User: The target is a NIPSNAP family protein from Oscillospiraceae: MYELRIYHINPGKLDLVVQRFEQHTFHIFERLGIQVVDFWVDCSGDDTLYYIVKWADKAEMDEKWGLFVDDAEWKAAYADSEKDGETVHTIENHLMERLAGAPQNWA

The starting antibody Fv, with heavy (HC) and light (LC) chains each numbered sequentially, is: VH: EVQLVQSGRGLVRPGGSLRLSCAASGFTFSNFYMSWVRQGPGMGLEWVSTINPNGGSTYYVDSVKGRFTISRDNSKDTLFLHMTSLRAEDTAVYYCAKAIQHEPYVFYLDSWGQGTLVTVSS VL: DIVMTQSPSTLSASVGDRVTITCRASQSIFPFLAWYQQKPGKAPKLLMYKASYLQTGVPSRFSGSGSGTEFTLTISSLQTDDFATYYCQKMVGTTLTFGPGTKVEIK

Backbone model:
């Protein structure tokens, strides 16, 4: 099971969100066992961050996101990133399955 | 701007079924979580259910699990709540609402429908 | 599950008064709290989110504070339009639990 996450970021805040991910979120995902496929930023200059997470099932997804937002390192990093105003405007996410018979094109 | 227009009132006997609808306009419906919240006569607000943008994930308050089903038709910008095995305590005004996800599983409800009165009585 | 409580359950006040409403969570919810206003026969209206962020179009006499388990909504100078019931809502988790409400009435 896969989850596409799209962060619509407030103008001028993309670097703050990317910095929070690079300095904290990537490590926190690893520590919590949250398996990310990869991360992307929008090519057109829109302040948008994309990433895909691989989940065993909905129960793992619900549990791990709960642990993530309650994580002390994340909370401190989140509060710091928001000290000069709101960073993320909204998030959309879509649950997805791989097409039956699709070849695996990533490592 | 953002509008959520709900179906009219329903009167149902205990054990009956009812389907509520909520028609959305003024925003890209398929990008947003949607929720149902209910309010019994003289009571406070009770969250009922939430559905993610593509319908792949649903959540329910314990008292309605197995009886209520939230669904959406993104081609018609419409949210639904299918209610079965209705009980007297399900009598309430049911609101649909547009949910904003700010962080993983962090939500608030920025726009609300006008409400649909559902009465479950003999 | 996280239990939300509010105090007082009912408050009598006059126009011009400073009004403070308290919401408590049984466990820490960080700053993830929203406030709603509801007038009789009407749908709730969002006032604030993430404890202290004011929703667009809400008058600046409304303010919010708190983190962890205790949160306050303050109306600096009560107006006639502010006589309503106020609900807090836990924003974090798969459930969107509401507090029981605080009714603000004309003294």
């Amino acid at each position: 099971m896969y989850e596409l996450r799209i962060y619509h970021i407030n103008p001028g805040k993309l670097d703050l969100v990317v910095q929070r991910f690079e300095q904290h979120t990537f490590h926190i995902f690893e520590r919590l066992g949250i398996q990310v496929v990869d991360f992307w930023v929008d090519c057109s200059g829109d302040d948008t961050l994309y990433y895909i997470v691989k989940w065993a099932d909905k129960a793992e997804m619900d549990e791990k996101w709960g642990l993530f937002v309650d994580d002390a390192e994340w909370k401190a990093a989140y509060a710091d990133s928001e000290k000069d105003g709101e960073t993320v405007h909204t998030i959309e996410n879509h649950l997805m399955e791989r097409l039956a018979g699709a070849p695996q094109n990533w490592a | 701007e953002v509008q959520l227009v709900q179906s009219g009132r329903g009167l149902v006997r205990p054990g009956g079924s009812l389907r509520l609808s909520c028609a959305a306009s003024g925003f890209t419906f398929s990008n947003f979580y949607m929720s149902w919240v209910r309010q019994g006569p003289g009571m406070g607000l009770e969250w009922v259910s939430t559905i993610n943008p593509n319908g792949g994930s649903t959540y329910y308050v314990d008292s309605v699990k197995g009886r209520f089903t939230i669904s959406r038709d993104n081609s018609k910008d419409t949210l639904f709540l299918h209610m079965t095995s209705l009980r007297a305590e399900d009598t309430a005004v049911y609101y649909c609402a547009k949910a904003i996800q700010h962080e993983p599983y962090v939500f608030y409800l920025d726009s609300w429908g006008q409400g649909t009165l559902v009465t479950v009585s003999s | 599950d996280i239990v939300m409580t509010q105090s007082p359950s009912t408050l009598s006040a006059s126009v011009g008064d400073r009004v403070t409403i308290t919401c408590r969570a049984s466990q820490s919810i960080f700053p993830f709290l929203a406030w709603y206003q509801q007038k009789p026969g009407k749908a709730p209206k969002l006032l604030m989110y993430k404890a202290s962020y004011l929703q667009t179009g809400v008058p600046s006499r409304f303010s919010g504070s708190g983190s962890g388990t205790e949160f306050t909504l303050t109306i600096s100078s009560l107006q006639t339009d502010d006589f309503a019931t106020y609900y807090c809502q836990k924003m974090v988790g798969t459930t969107l639990t509401f507090g029981p409400g605080t009714k603000v009435e004309i003294k």

Advisor: Every structure and binding effect here is predicted by computation, not measured.

User: What does HC N31T do as a first step?

Advisor: It ranks better and becomes the current lead. Like asparagine, threonine rests against target Glu92. The benefit may lie in rearranged hydrogen bonds elsewhere: HC Asn52 picks up target Asn93, while HC Gln101 trades Asn93 for the backbone of target Ile91.

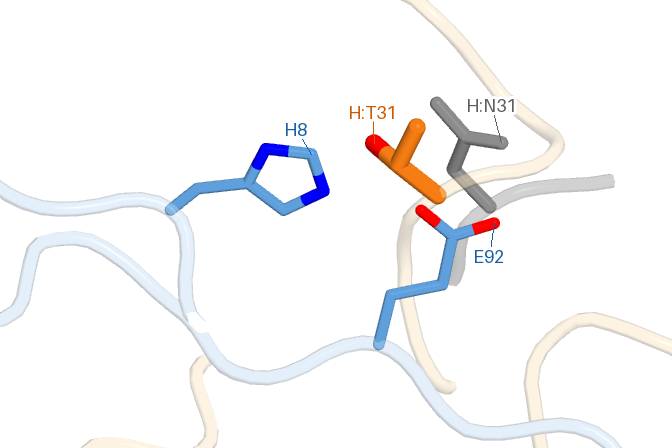
HC N31T is shown with the old side chain gray, the new one orange, and target His8 and Glu92 blue. The close-ups each come from a single predicted structure, whose polar contacts are dashed; the discussion ignores those that don't recur across predictions.

User: What about HC F32A with LC F30L and Y53I?

Advisor: That is a large predicted loss. LC Ile53 still meets target Glu86, but LC Leu30 leaves target Lys75 and Tyr78, and HC Ala32 gives up a faint touch on target Thr90. Lost aromatic packing is a plausible cause.

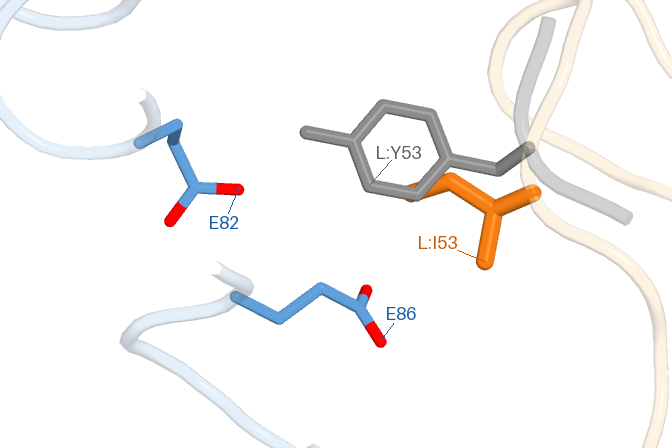
LC Y53I appears with target Glu82 and Glu86.

User: And LC F30Y alone?

Advisor: It ranks far worse. Tyrosine adds only a hydroxyl, yet the ring no longer settles against target Lys75 and Tyr78. The site may have little tolerance for a longer, polar tip.

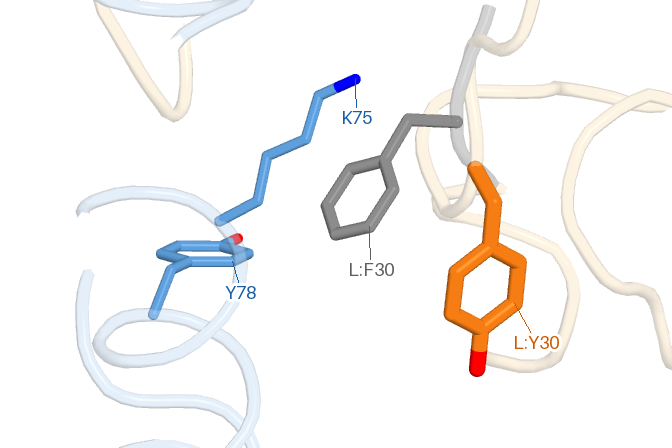
LC F30Y is drawn with target Lys75 and Tyr78.

User: How do HC S30R, H102Y and Y105Q fare?

Advisor: The modelled interface improves, and all three enter the current lead. HC Tyr102 exchanges histidine's contact with target Glu86 for packing against Tyr78, Glu82 and Val88, hydrogen bonding to Glu82 and the Thr87 and Val88 backbone. HC Gln105 stays against target Trp65 and bonds to the backbone of Asp62 and Gly66. HC Arg30, like serine, only grazes target Glu92, so the two CDR-H3 changes seem likelier contributors, though neither is isolated.

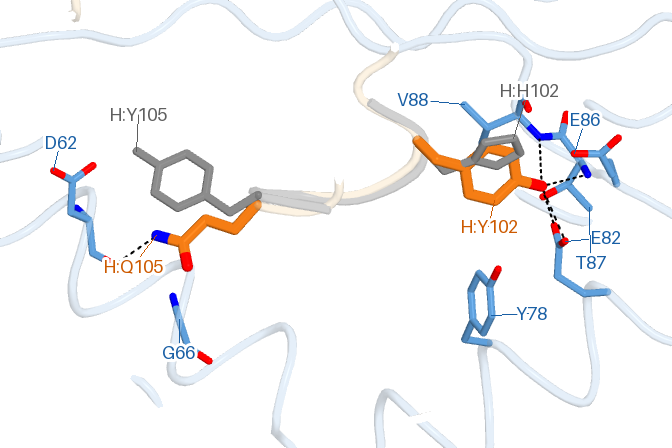
HC H102Y and Y105Q appear with target Asp62, Gly66, Tyr78, Glu82 and Val88.

User: What happens with HC P53N?

Advisor: It ranks about the same and is not kept. Asparagine preserves proline's contact with target Glu92, reaches Asn93 and His94, and bonds to the Asn93 backbone. Losing proline's rigidity may offset those additions.

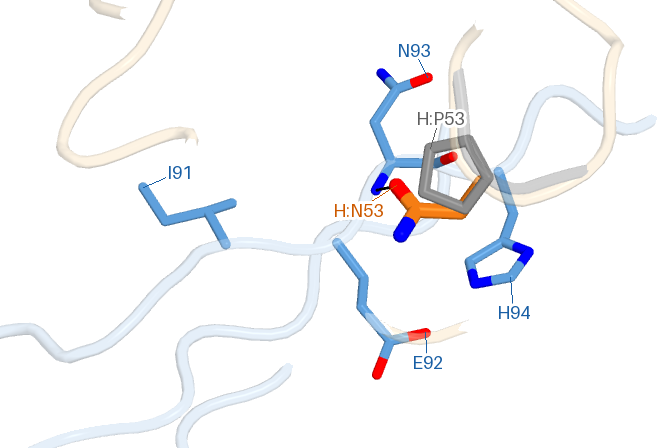
HC P53N is shown with target Glu92, Asn93 and His94.

User: Suppose the step is HC P53F, N54Y and Q105Y?

Advisor: The modelled interface deteriorates sharply. HC Phe53 moves from target Glu92 to Asn93 and His94, HC Tyr54 loses the bond to target Leu95's backbone, and HC Asn52 releases target Asn93. HC Tyr105 resumes its original contacts, so two bulky rings disturbing CDR-H2 may be the problem.

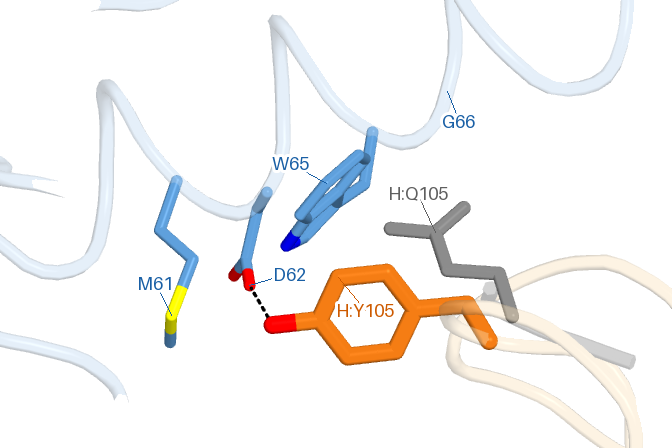
HC Q105Y appears with target Asp62, Trp65 and Gly66.

User: What of LC F32L, Y53F and V92I?

Advisor: The combination is inferior by the score. LC Phe53 and Ile92 retain their respective target partners, Glu86 and Val69, but LC Leu32 loses target Trp74 and Tyr78. Leucine probably cannot replace a broad ring against these aromatics.

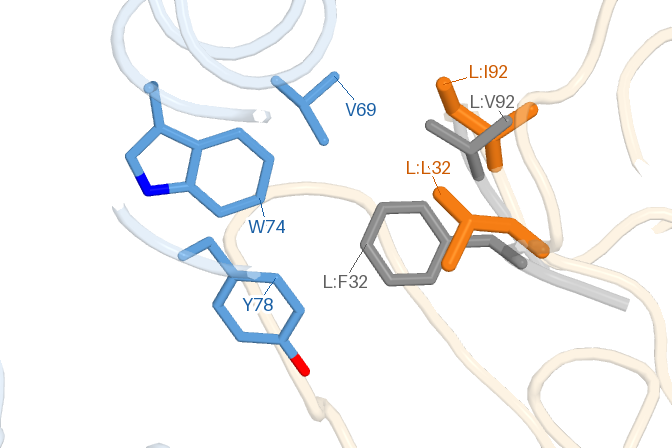
LC F32L and V92I are drawn with target Val69, Trp74 and Tyr78.

User: And HC Q105G?

Advisor: It is predicted to be very harmful. Glycine forfeits the packing against target Trp65 and the bonds to the Asp62 and Gly66 backbone, while LC Val92 leaves target Val69. Added flexibility may also unsettle the loop.

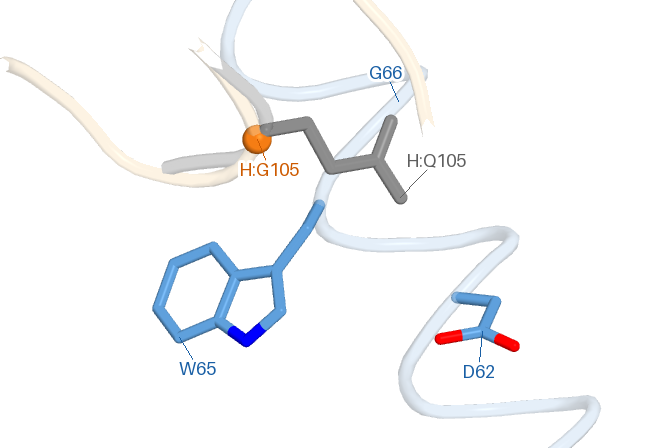
HC Q105G is shown with target Asp62, Trp65 and Gly66.

User: How about HC N52D, S57R and Y59L?

Advisor: They rank far worse. HC Arg57 gains a salt bridge to target Asp62, but HC Asp52 drops the hydrogen bonds to target Asn93, and HC Leu59 loses tyrosine's hold on target Lys58 and Asp62. The new charge pair apparently cannot compensate.

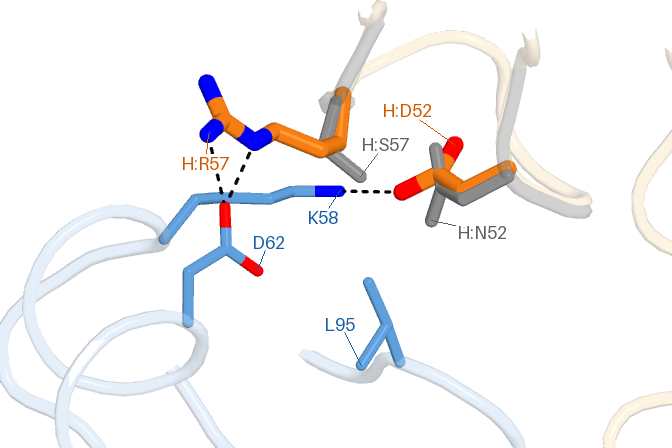
HC S57R and N52D appear with target Lys58, Asp62 and Leu95, the old binder overlaid on the new pose.

User: What follows from HC F32W with LC Y49V?

Advisor: A predicted loss. HC Trp32 extends its contact from target Thr90 to include His89, but LC Val49 loses tyrosine's packing and hydrogen bond with target Glu86. Valine is short and lacks a hydroxyl, which may matter at this framework position.

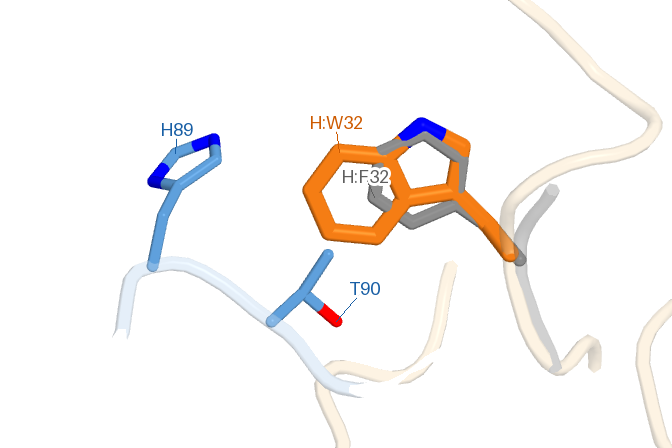
HC F32W is drawn with target His89 and Thr90.

User: And HC T31S with LC Y49E?

Advisor: The pair is predicted to be harmless but no better, so the current lead stands. HC Ser31 adds a hydrogen bond to target Glu92, while LC Glu49 replaces the bond to target Glu86 with a nearby like charge. These effects may cancel, or LC Tyr49 may matter less than its contacts suggest.

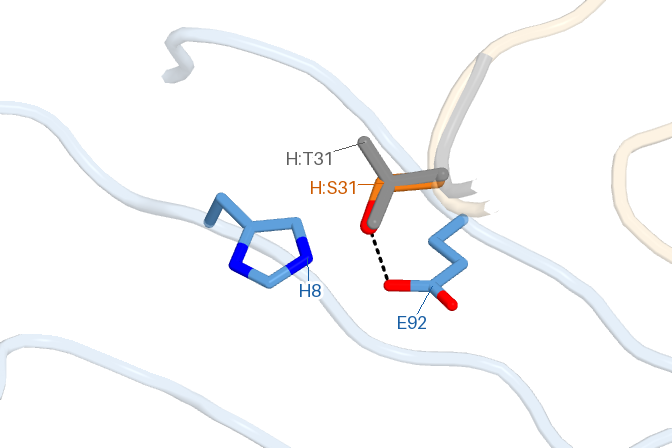
HC T31S appears with target His8 and Glu92.

User: What do HC Y102F and LC F30L do?

Advisor: The modelled interface deteriorates. Without the hydroxyl, HC Phe102 keeps only target Tyr78, losing the bonds to Glu82, Thr87 and Val88. LC Leu30 again misses target Lys75 and Tyr78. Either change could be responsible.

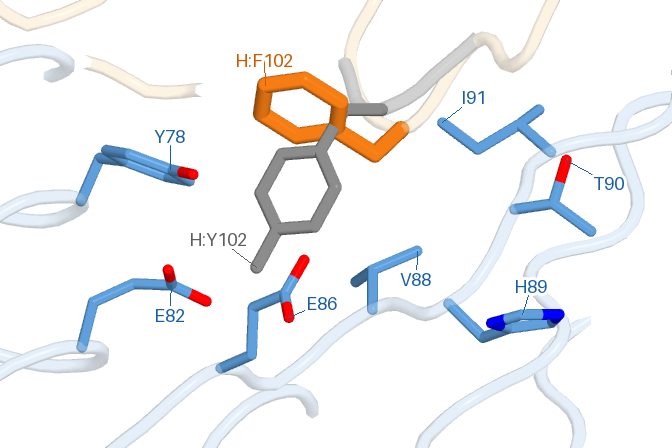
HC Y102F is shown with target Tyr78, Glu82 and Val88.

User: What about HC N52Y and P104A with LC M91I?

Advisor: This step is far inferior by the score. HC Tyr52 swaps hydrogen bonds to target Asn93 for packing against Met61, Asn93 and Leu95. HC Ala104 keeps target Trp65 but loses Phe68, and LC position 91 has no stable target contact either way. Both lost polar pairing and a looser CDR-H3 could contribute.

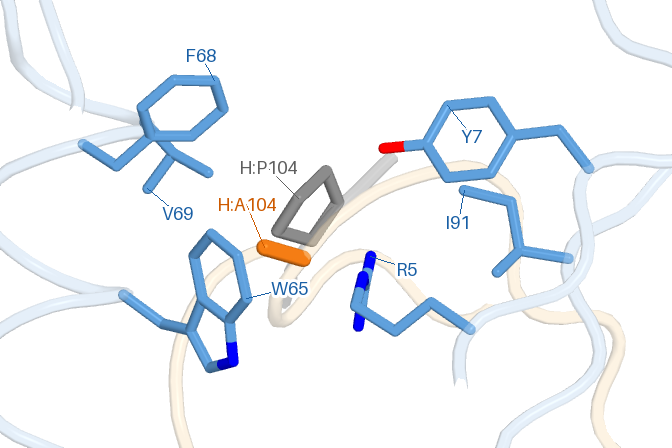
HC P104A appears with target Trp65, Phe68 and Val69.

User: How do HC T58S and E103S fare?

Advisor: They bring a predicted gain and join the current lead. HC position 58 still only brushes target Lys58. HC Ser103 keeps target Trp74 but gives up Tyr78 and a salt bridge to Arg20. Meanwhile, HC Gln101's backbone bonds to target Thr90, and HC Tyr102 reaches target Glu86. Burying glutamate among aromatics may cost more than its salt bridge returns, though neither change is tested alone.

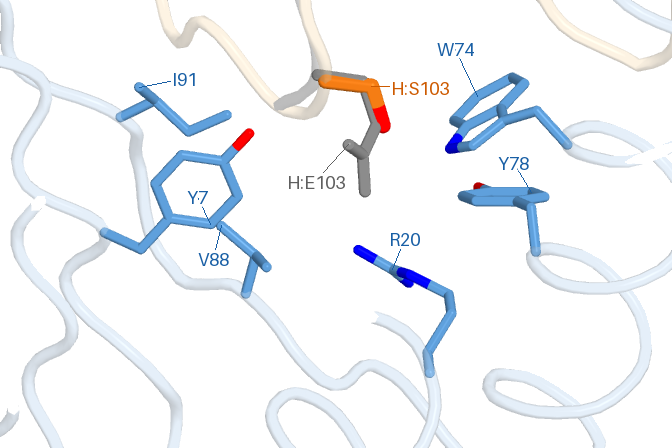
HC E103S is drawn with target Arg20, Trp74 and Tyr78.

User: And HC T31S, Q101N and P104G together?

Advisor: They rank far worse. HC Ser31 again bonds to target Glu92, but the shorter HC Asn101 retains only part of the hydrogen bonding along target Thr90 and Ile91. HC Gly104 loses proline's snug fit against target Trp65 and Phe68. A less well anchored CDR-H3 is the likely explanation.

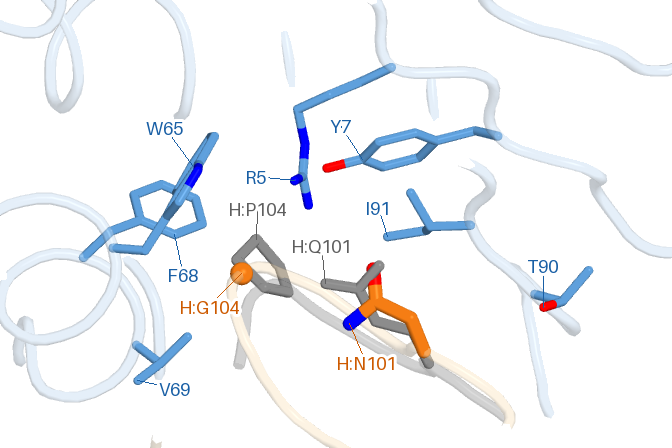
HC Q101N and P104G appear with target Trp65, Phe68, Thr90 and Ile91.

User: What does LC K50R do?

Advisor: It is about level by the score and is not adopted. Arginine preserves lysine's salt bridges to target Glu82 and Glu86 and adds a hydrogen bond to Tyr78. Either positive side chain seems to suit this acidic patch.

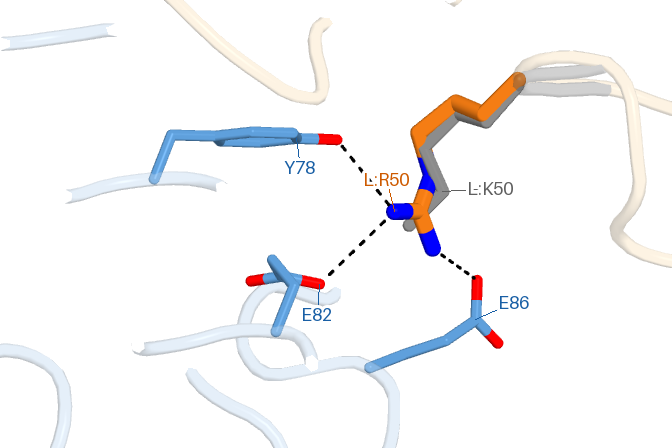
LC K50R is shown with target Tyr78, Glu82 and Glu86.

User: What happens with HC S103W and Q105I?

Advisor: The predicted loss is large. HC Trp103 spreads beyond target Trp74 to Arg5, Trp65, Phe68 and Val69, while HC Ile105 keeps target Trp65 but loses glutamine's hydrogen bonds. The antibody shifts, and HC Tyr33 and Asn52 lose bonds to target Asn93. Accommodating the large ring may pull the rest out of register.

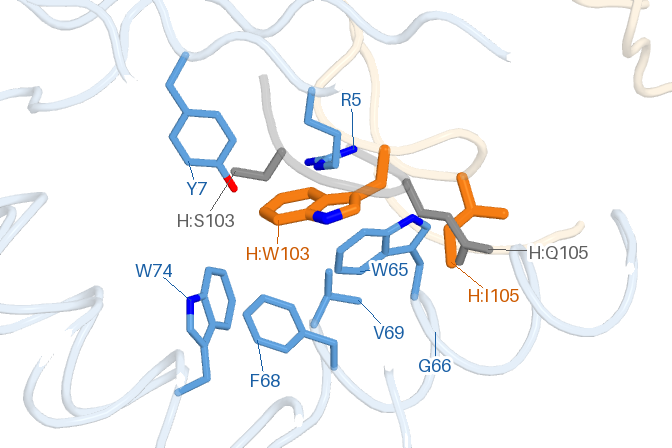
HC S103W and Q105I appear with target Arg5, Trp65, Phe68, Val69 and Trp74, the old binder overlaid on the new pose.

User: Which design is best overall?

Advisor: The one carrying HC S30R, N31T, T58S, H102Y, E103S and Y105Q, with LC unchanged. It ranks far better than the start, and its interface is predicted with confidence: VH: EVQLVQSGRGLVRPGGSLRLSCAASGFTFRTFYMSWVRQGPGMGLEWVSTINPNGGSSYYVDSVKGRFTISRDNSKDTLFLHMTSLRAEDTAVYYCAKAIQYSPQVFYLDSWGQGTLVTVSS VL: DIVMTQSPSTLSASVGDRVTITCRASQSIFPFLAWYQQKPGKAPKLLMYKASYLQTGVPSRFSGSGSGTEFTLTISSLQTDDFATYYCQKMVGTTLTFGPGTKVEIK

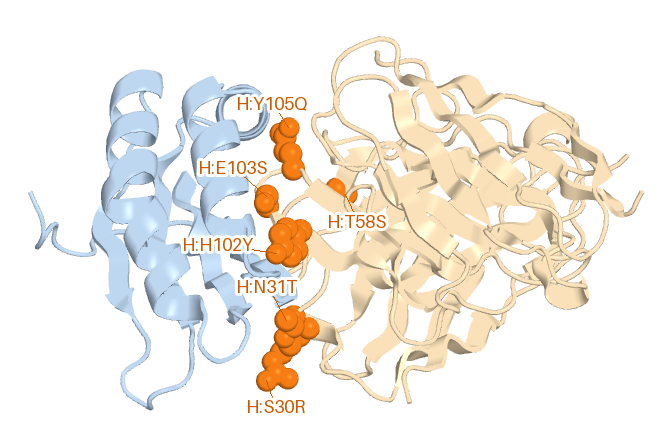
The whole final complex shows the target in pale blue, the binder in pale orange and the changed side chains as orange spheres.

User: What does this target want from a binder?

Advisor: The predictions favor a CDR-H3 that links the target's strand to its helices. HC Gln101 pairs with target Thr90 and Ile91, and HC Tyr102 offers both a ring and a hydroxyl around target Tyr78, Glu82 and Val88. A small, neutral HC Ser103 sits by target Trp74, rigid HC Pro104 fits against target Trp65 and Phe68, and HC Gln105 bonds to the helix backbone.

Around that loop, they favor HC Tyr33, Asn52 and Asn54 for hydrogen bonds along target Asn93 to Leu95, and HC Tyr59 against target Lys58 and Asp62. Phenylalanines at LC 30 and 32 cover target Trp74, Lys75 and Tyr78, while lysine or arginine at LC 50 meets target Glu82 and Glu86.

The clearest things to avoid, each tested alone, are tyrosine at LC 30 and glycine at HC 105. Combined changes also argue against leucine replacing contacting aromatics, bulky rings at HC 52 to 54 or 103, and removing HC Pro104. Extra contacts do not by themselves improve predicted binding, especially when they displace existing hydrogen bonds.